Client: The target is the ATPase and permease component of a bacterial ABC-type multidrug transport system.

Target sequence: MRDSFSYVFQEVFLFSNSVETNIAFSAPEIDDFYIEKAAKDAQAHDFIMELSEKYQTVVGERGLGLSGGQKQRVSIARALLKNAPVLVLDDSTSALDMGTEKKLLKTIKEDYPEKSVLISAHRMSSLVDCDEIIYMQNGKIVERGTFEELMKAGGHFAKVYEIQENQRKSAIDYEHLSSGTEEVFYG

Starting binder: MKLDEILEKFAKKGFSEPVVLSFINKEKMEKFDKPEYKELMAIFIKMFKITSKKGKKFKEEFFKELEKL

Modelled complex:
């Protein structure tokens, strides 16, 4: 029962060890095939293969510093390999570009249909393909439904989405500024 | 324990700021045993970063009750 959850933390921590060891933490003797599959499904394989030592590259505090998005994807690969029935994503895709995030969530939904996924995300556009979205405020569940249903209702969720889309459009107008990624706003 | 009951109980006690929570394949977590419920509540407390005085008191009382089970 303790292994019912794979939890991906908002603040990613990687051990001072190889990428391979970080991904296979829960199953240290697992076949490399499964490590590579988890990394591919987490959208991490391509950047790992560009590292000088690939999966043997040492990362973490005493090794190579990965970007926030690279750390997120390694952490998700670790969680997928653990293969718990419930996967929890705690703001763990926020450093990914929108295209990579969409592909990641689609892959999990389609290739891990036996898993239930619980997502806390700041970017509302990430939730388009979720089966249910719950908007909670002031100790209450205020709205619930699919993305389409919440947008049609025009309530709190839809207004937050519109604010984020306006901010994203403004960020495009200032594309030479240092923060090139979309910003998610929590109220 | 059903997920909806857990969410409603937690929402009533903990939130001062808006939170969005989303699901894929929710039906596979419709029921939880006692250890799973305890772990899920700990996860929610972490995810929602409860800062209100009521929320912090609720967290303390909730974990005390769980320790008795």
């Amino acid at each position: 029962m303790r292994d019912s959850f794979s939890y991906v933390f908002q603040e990613v921590f990687l051990f001072s060890n190889s990428v391979e060891t970080n991904i296979a933490f829960s199953a240290p003797e697992i076949d490399d095939f499964y490590i590579e599959k988890a990394a591919k499904d987490a959208q991490a394989h391509d950047f790992i293969m560009e590292l000088s030592e690939k999966y043997q590259t040492v990362v973490g505090e005493r090794g190579l510093g990965l970007s926030g998005g690279q750390k997120q994807r390694v952490s998700i690969a670790r969680a997928l390999l653990k293969n718990a029935p419930v996967l929890v994503l705690d703001d763990s895709t926020s450093a990914l570009d929108m295209g990579t995030e969409k592909k990641l969530l689609k892959t999990i939904k389609e290739d891990y249909p036996e898993k239930s996924v619980l997502i806390s995300a700041h970017r509302m556009s990430s939730l388009v393909d979720c089966d249910e979205i719950i908007y909670m405020q002031n100790g209450k569940i205020v709205e619930r439904g699919t993305f389409e249903e919440l947008m049609k209702a025009g309530g709190h969720f839809a207004k937050v989405y519109e604010i984020q889309e306006n901010q994203r459009k403004s960020a495009i107008d200032y594309e030479h500024l240092s923060s090139g990624t979309e910003e998610v706003f929590y109220g | 324990m059903k997920l909806d009951e857990i969410l409603e109980k937690f929402a009533k006690k903990g939130f001062s700021e808006p939170v969005v929570l989303s699901f894929i394949n929710k039906e596979k977590m419709e029921k939880f045993d006692k250890p799973e419920y305890k772990e899920l509540m700990a996860i929610f407390i972490k995810m929602f970063k409860i800062t209100s005085k009521k929320g912090k008191k609720f967290k303390e009382e909730f974990f005390k009750e769980l320790e008795k089970l």

Consultant: The structures and binding outcomes discussed here are all computational predictions, and none comes from an assay.

Client: What does the binder substitution F44Y do?

Consultant: Predicted affinity decreases. Binder Phe44, in the third helix, rests against target Leu118, whereas the tyrosine variant has no reliably modelled pose. A hydroxyl may be costly in this nonpolar spot.

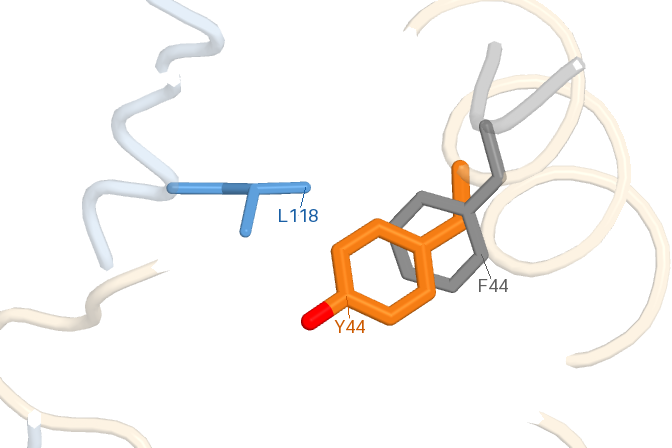
F44Y near target Leu118, with the old side chain gray, the new one orange and target residues blue. These views use one predicted model apiece and draw its polar contacts as dashes; the text counts only contacts that most of the models share.

Client: What about N25D, K28S and K46E together?

Consultant: The variant is predicted to bind far more weakly, and its placement is uncertain. Originally, binder Asn25 hydrogen-bonds to the backbone of target Pro113 and Lys115, and binder Lys28 touches target Glu114. The added negative charge may suit a site with acidic neighbors poorly.

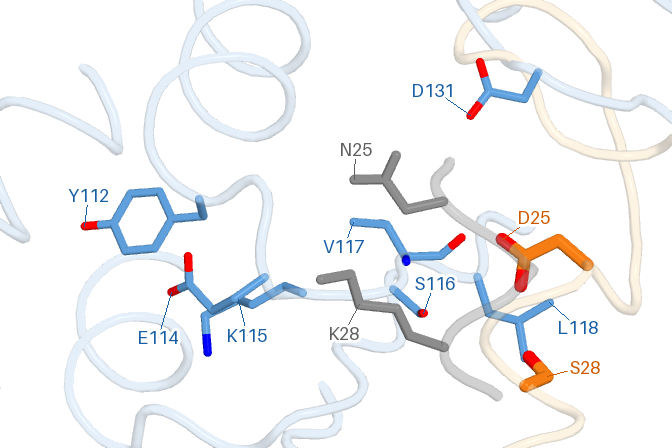
N25D and K28S, laid onto the earlier pose, near target Glu114, Lys115 and Ser116.

Client: And V19I with S22G, in the binder's strand?

Consultant: Predicted affinity increases, making this the running best. Binder Ile19 keeps valine's contacts with target Met136. Binder Gly22 gives up serine's contacts with target Leu127 and Cys130 but retains the backbone hydrogen bond to target Ile119. Glycine may let the strand settle closer, though either substitution could be responsible.

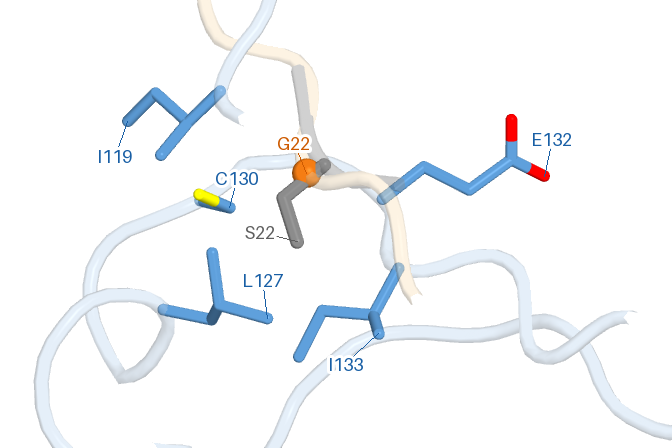
S22G beside target Ile119, Leu127 and Cys130.

Client: How do F23M and M29Y fare on that background?

Consultant: The pair is computed to be unfavorable. Binder Met23 preserves phenylalanine's contacts with target Leu118 and Ile134, but Tyr29, in the binder's second helix, lacks methionine's contact with Leu118. Binder Leu21 loses it too, so poorer coverage of that leucine may matter.

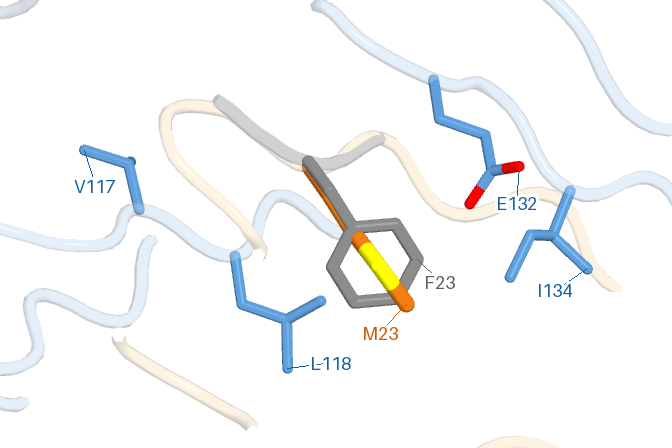
F23M beside target Leu118 and Ile134.

Client: Suppose the third helix takes K34Y and M47S?

Consultant: That variant is predicted to bind more weakly. Binder position 34 has no lasting target contact either way. Binder Met47 reaches target Asp90 and Ser120, while the shorter serine meets target Phe9 instead, so lost reach is a plausible cause.

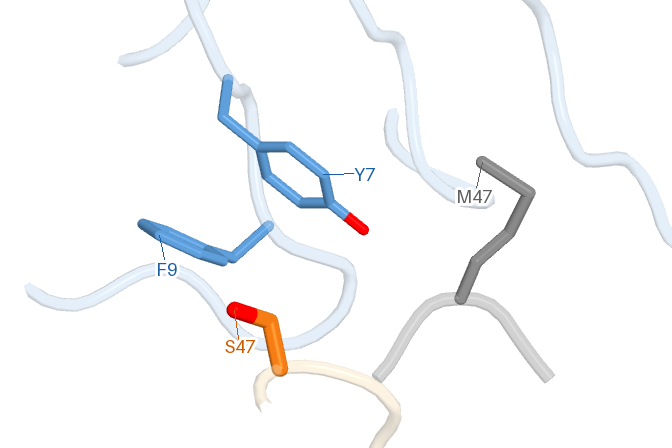
M47S near target Tyr7 and Phe9, with the old binder laid onto the new pose.

Client: What happens with V20A, L40Y and F44T?

Consultant: Predicted affinity decreases sharply. Binder Val20 nestles among target Met124, Leu127, Tyr135 and Phe157; alanine keeps only Met124, despite adding a backbone hydrogen bond to target Ala121. Binder Tyr40 still meets target Phe5, but binder Thr44 only grazes target Leu118. Two hydrophobic contact sites shrink together, and both probably contribute.

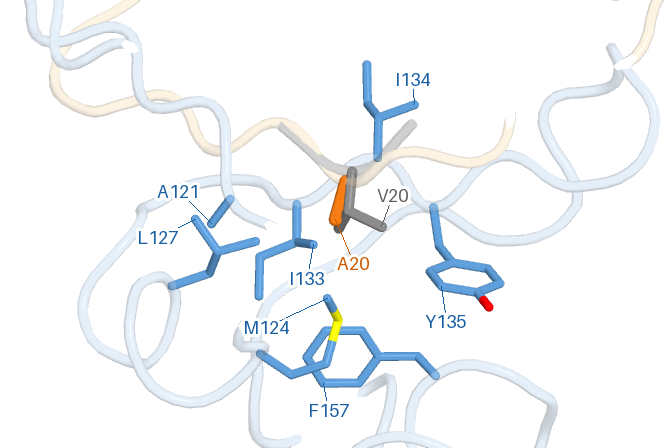
V20A among target Ala121, Met124, Leu127, Tyr135 and Phe157.

Client: How about L7N, F15Y and K26R?

Consultant: They are computed to be strongly unfavorable. Binder Arg26 retains lysine's salt bridge to target Glu132, but positions 7 and 15 lose their light target contacts. The pose shifts, breaking the salt bridge between binder Asp4 and target Arg144. Replacing leucine with polar asparagine may unsettle the binder's first helix.

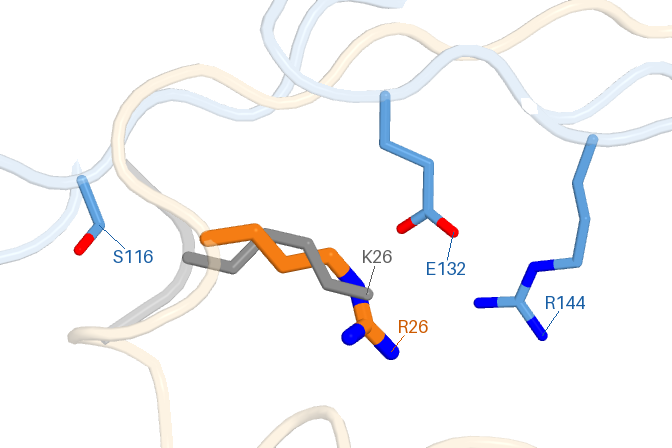
K26R near target Glu132 and Arg144.

Client: And the combination K12S, V20L and K26P?

Consultant: Much weaker binding is predicted. Binder position 12 brushes target Gly139 before and after. Binder Leu20 misses valine's contact with target Leu127, and binder Pro26 cannot form the salt bridge to target Glu132. Proline could also distort the start of the second helix.

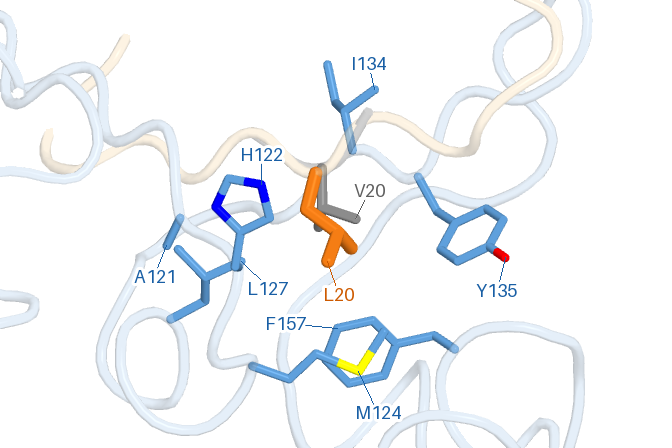
V20L among target Met124, Leu127, Tyr135 and Phe157.

Client: What comes of I6F, E36Q and A42E?

Consultant: This variant is predicted to bind more tightly and becomes the running best. Binder positions 6 and 42 make no persistent target contact, and Gln36 keeps glutamate's hydrogen bond to target Ser4. Elsewhere, binder Ala11 gains target Met136 and binder Phe32 gains target Val86, but the substituted residues' own contacts do not explain the improvement.

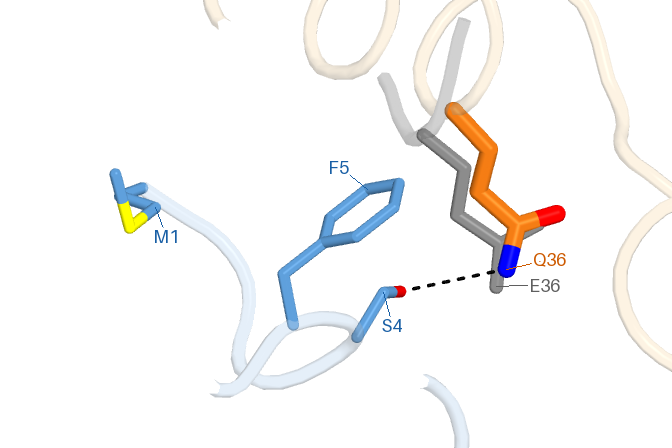
E36Q beside target Ser4 and Phe5.

Client: What if K28S and M47F are added?

Consultant: Predicted affinity decreases. Binder Ser28 hydrogen-bonds to target Ser116 but loses lysine's packing against it and target Pro85. Binder Phe47 adds target Val88 and Leu118 to methionine's partners, so touching more residues evidently does not guarantee a better prediction.

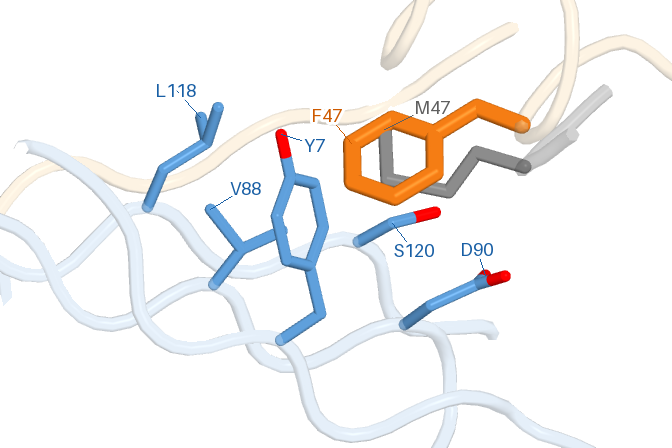
M47F near target Val88, Asp90, Leu118 and Ser120.

Client: And F32L by itself?

Consultant: It is computed to be favorable and joins the running best. Phe32, in a binder loop, lies against target Phe5 and Val86, while leucine only skims Val86. Meanwhile, binder Phe10 gains target Met136 and binder Ala11 gains target Lys140. The smaller side chain may let the rest of the binder seat better.

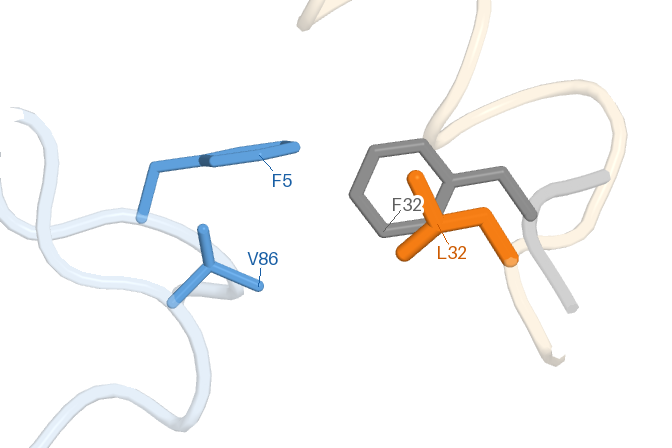
F32L near target Phe5 and Val86.

Client: Where do P18I, F23Y and M47Q lead?

Consultant: To a large decrease in predicted affinity. Binder Ile18 keeps target Tyr135 but loses proline's contact with target Gln137. Binder Tyr23 retains its contacts, placing a hydroxyl near nonpolar target Leu118 and Ile134. Binder Gln47 hydrogen-bonds to target Asp90 and Ser120 but leaves target Val88. Those bonds may not repay the cost of burying polar groups.

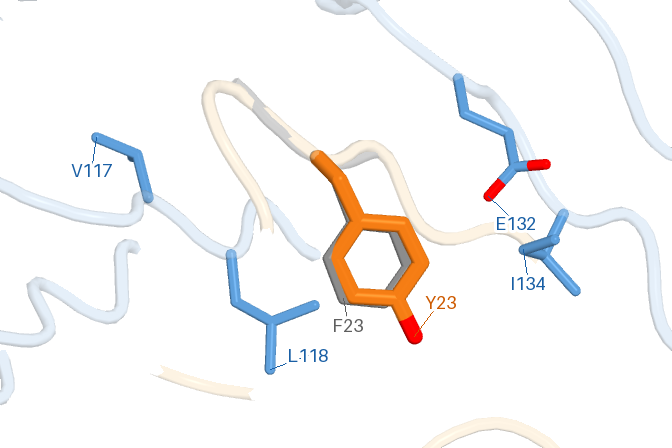
F23Y beside target Leu118 and Ile134.

Client: What is the effect of I24L with K28V?

Consultant: The variant is predicted to bind more weakly. Binder Leu24 meets target Lys109, Val117 and Cys130 just as isoleucine does, while binder Val28 trades target Glu114 for Pro85 and Val86. These contacts offer no clear cause, though leucine generally suits strands less well than isoleucine.

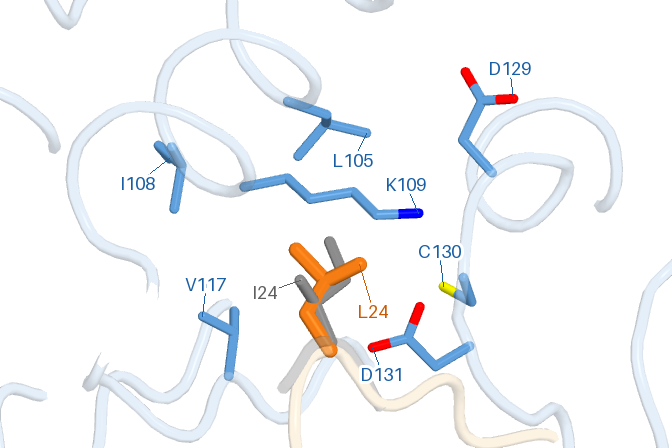
I24L among target Lys109, Val117 and Cys130.

Client: How does F10Y compare?

Consultant: Predicted affinity decreases steeply. Phe10, in the binder's first helix, leans on target Met136; tyrosine has no stable target contact, and neighboring Ala11 loses target Lys140. The hydroxyl alone makes the difference, probably by fitting poorly in hydrophobic surroundings.

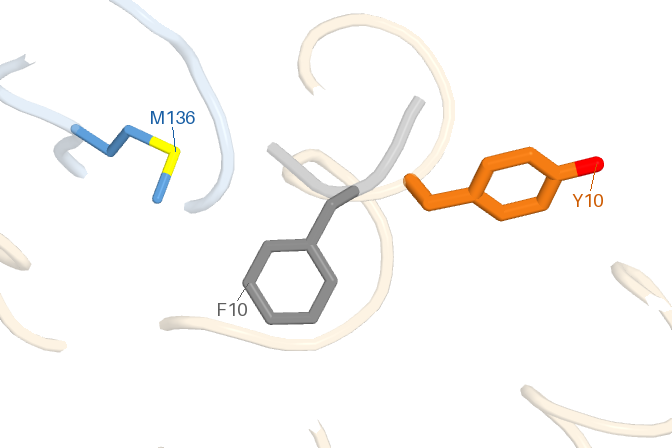
F10Y near target Met136.

Client: What about K12Y, F23M and I43W?

Consultant: Together they are computed to be highly unfavorable. Binder Tyr12 loses the backbone hydrogen bond to target Gly139, and binder Met23 loses target Leu118. Binder Trp43 leaves target Phe5 and spreads over Val88, Asp90, Leu118 and Ser120. Its bulk may displace binder Phe44, which also loses Leu118.

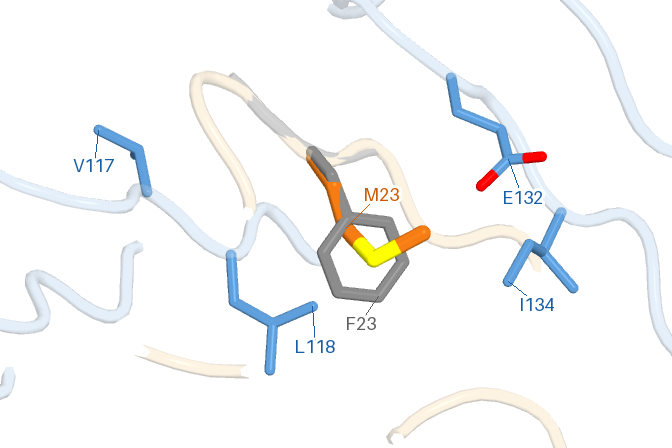
F23M near target Leu118, Glu132 and Ile134.

Client: And G22A paired with M47S?

Consultant: The predicted binding is far weaker. Binder Ala22 adds contacts with target Leu127, Cys130 and Ile133. Binder Ser47 touches target Phe9 and hydrogen-bonds to Asp90, but loses Val88 and Ser120. The drop exceeds that of the earlier M47S variant, hinting that alanine crowds the strand, although the backgrounds differ.

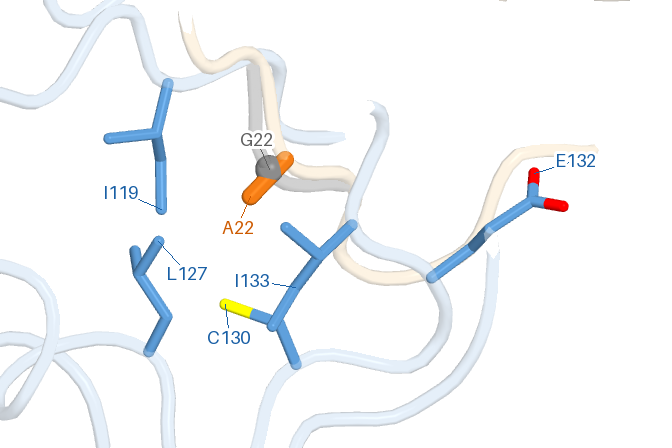
G22A among target Leu127, Cys130 and Ile133.

Client: What does N25A do?

Consultant: Predicted affinity decreases. Alanine in this binder loop preserves the backbone hydrogen bonds to target Ser116 and Asp131, but cannot replace asparagine's side-chain bond to the backbone of target Lys115. That bond probably helps anchor the end of the strand.

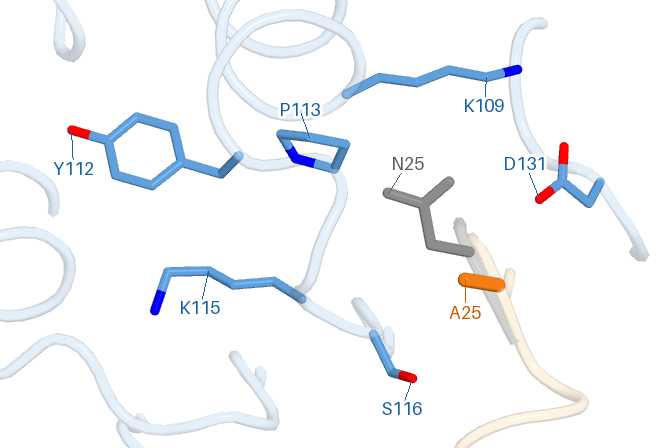
N25A near target Lys115, Ser116 and Asp131.

Client: Which design comes out best overall?

Consultant: The one carrying I6F, V19I, S22G, F32L, E36Q and A42E. It is predicted to bind far more tightly than the start, with a confidently modelled interface.

Its sequence: MKLDEFLEKFAKKGFSEPIVLGFINKEKMEKLDKPQYKELMEIFIKMFKITSKKGKKFKEEFFKELEKL

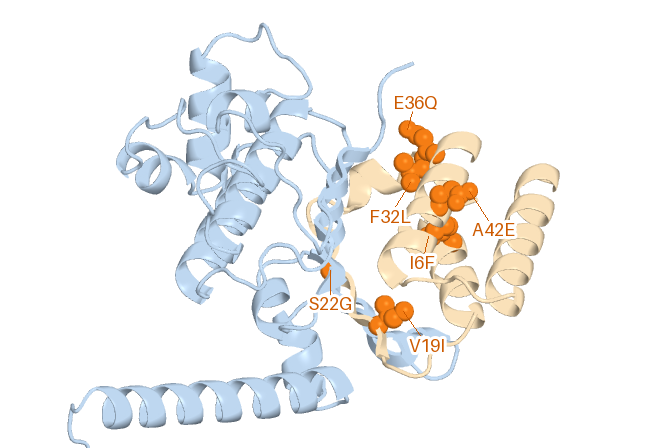
The final complex, with the target pale blue, the binder pale orange and side chains that differ from the start as orange spheres.

Client: So what does this target want from a binder?

Consultant: The predictions favor a binder strand, spanning positions 19 to 24, whose backbone hydrogen-bonds to target Val117 and Ile119 and to the stretch from target Asp131 to Met136. The best version has branched hydrophobic residues at 19, 20, 21 and 24, glycine at 22 and phenylalanine at 23. Just beyond it, the binder appears to need Asn25 for the target backbone and a positive charge at 26 for target Glu132.

On the binder's helices, the predictions favor Phe10 against target Met136, Phe44 against target Leu118 and a long, flexible Met47 reaching target Val88, Asp90 and Ser120, with leucine over phenylalanine in the loop at 32. They argue most directly against tyrosine at binder positions 10 and 44 and alanine at 25. More tentatively, since these substitutions come only in combinations, they discourage resizing Val20, giving position 22 a side chain, enlarging Ile43 or making position 47 polar.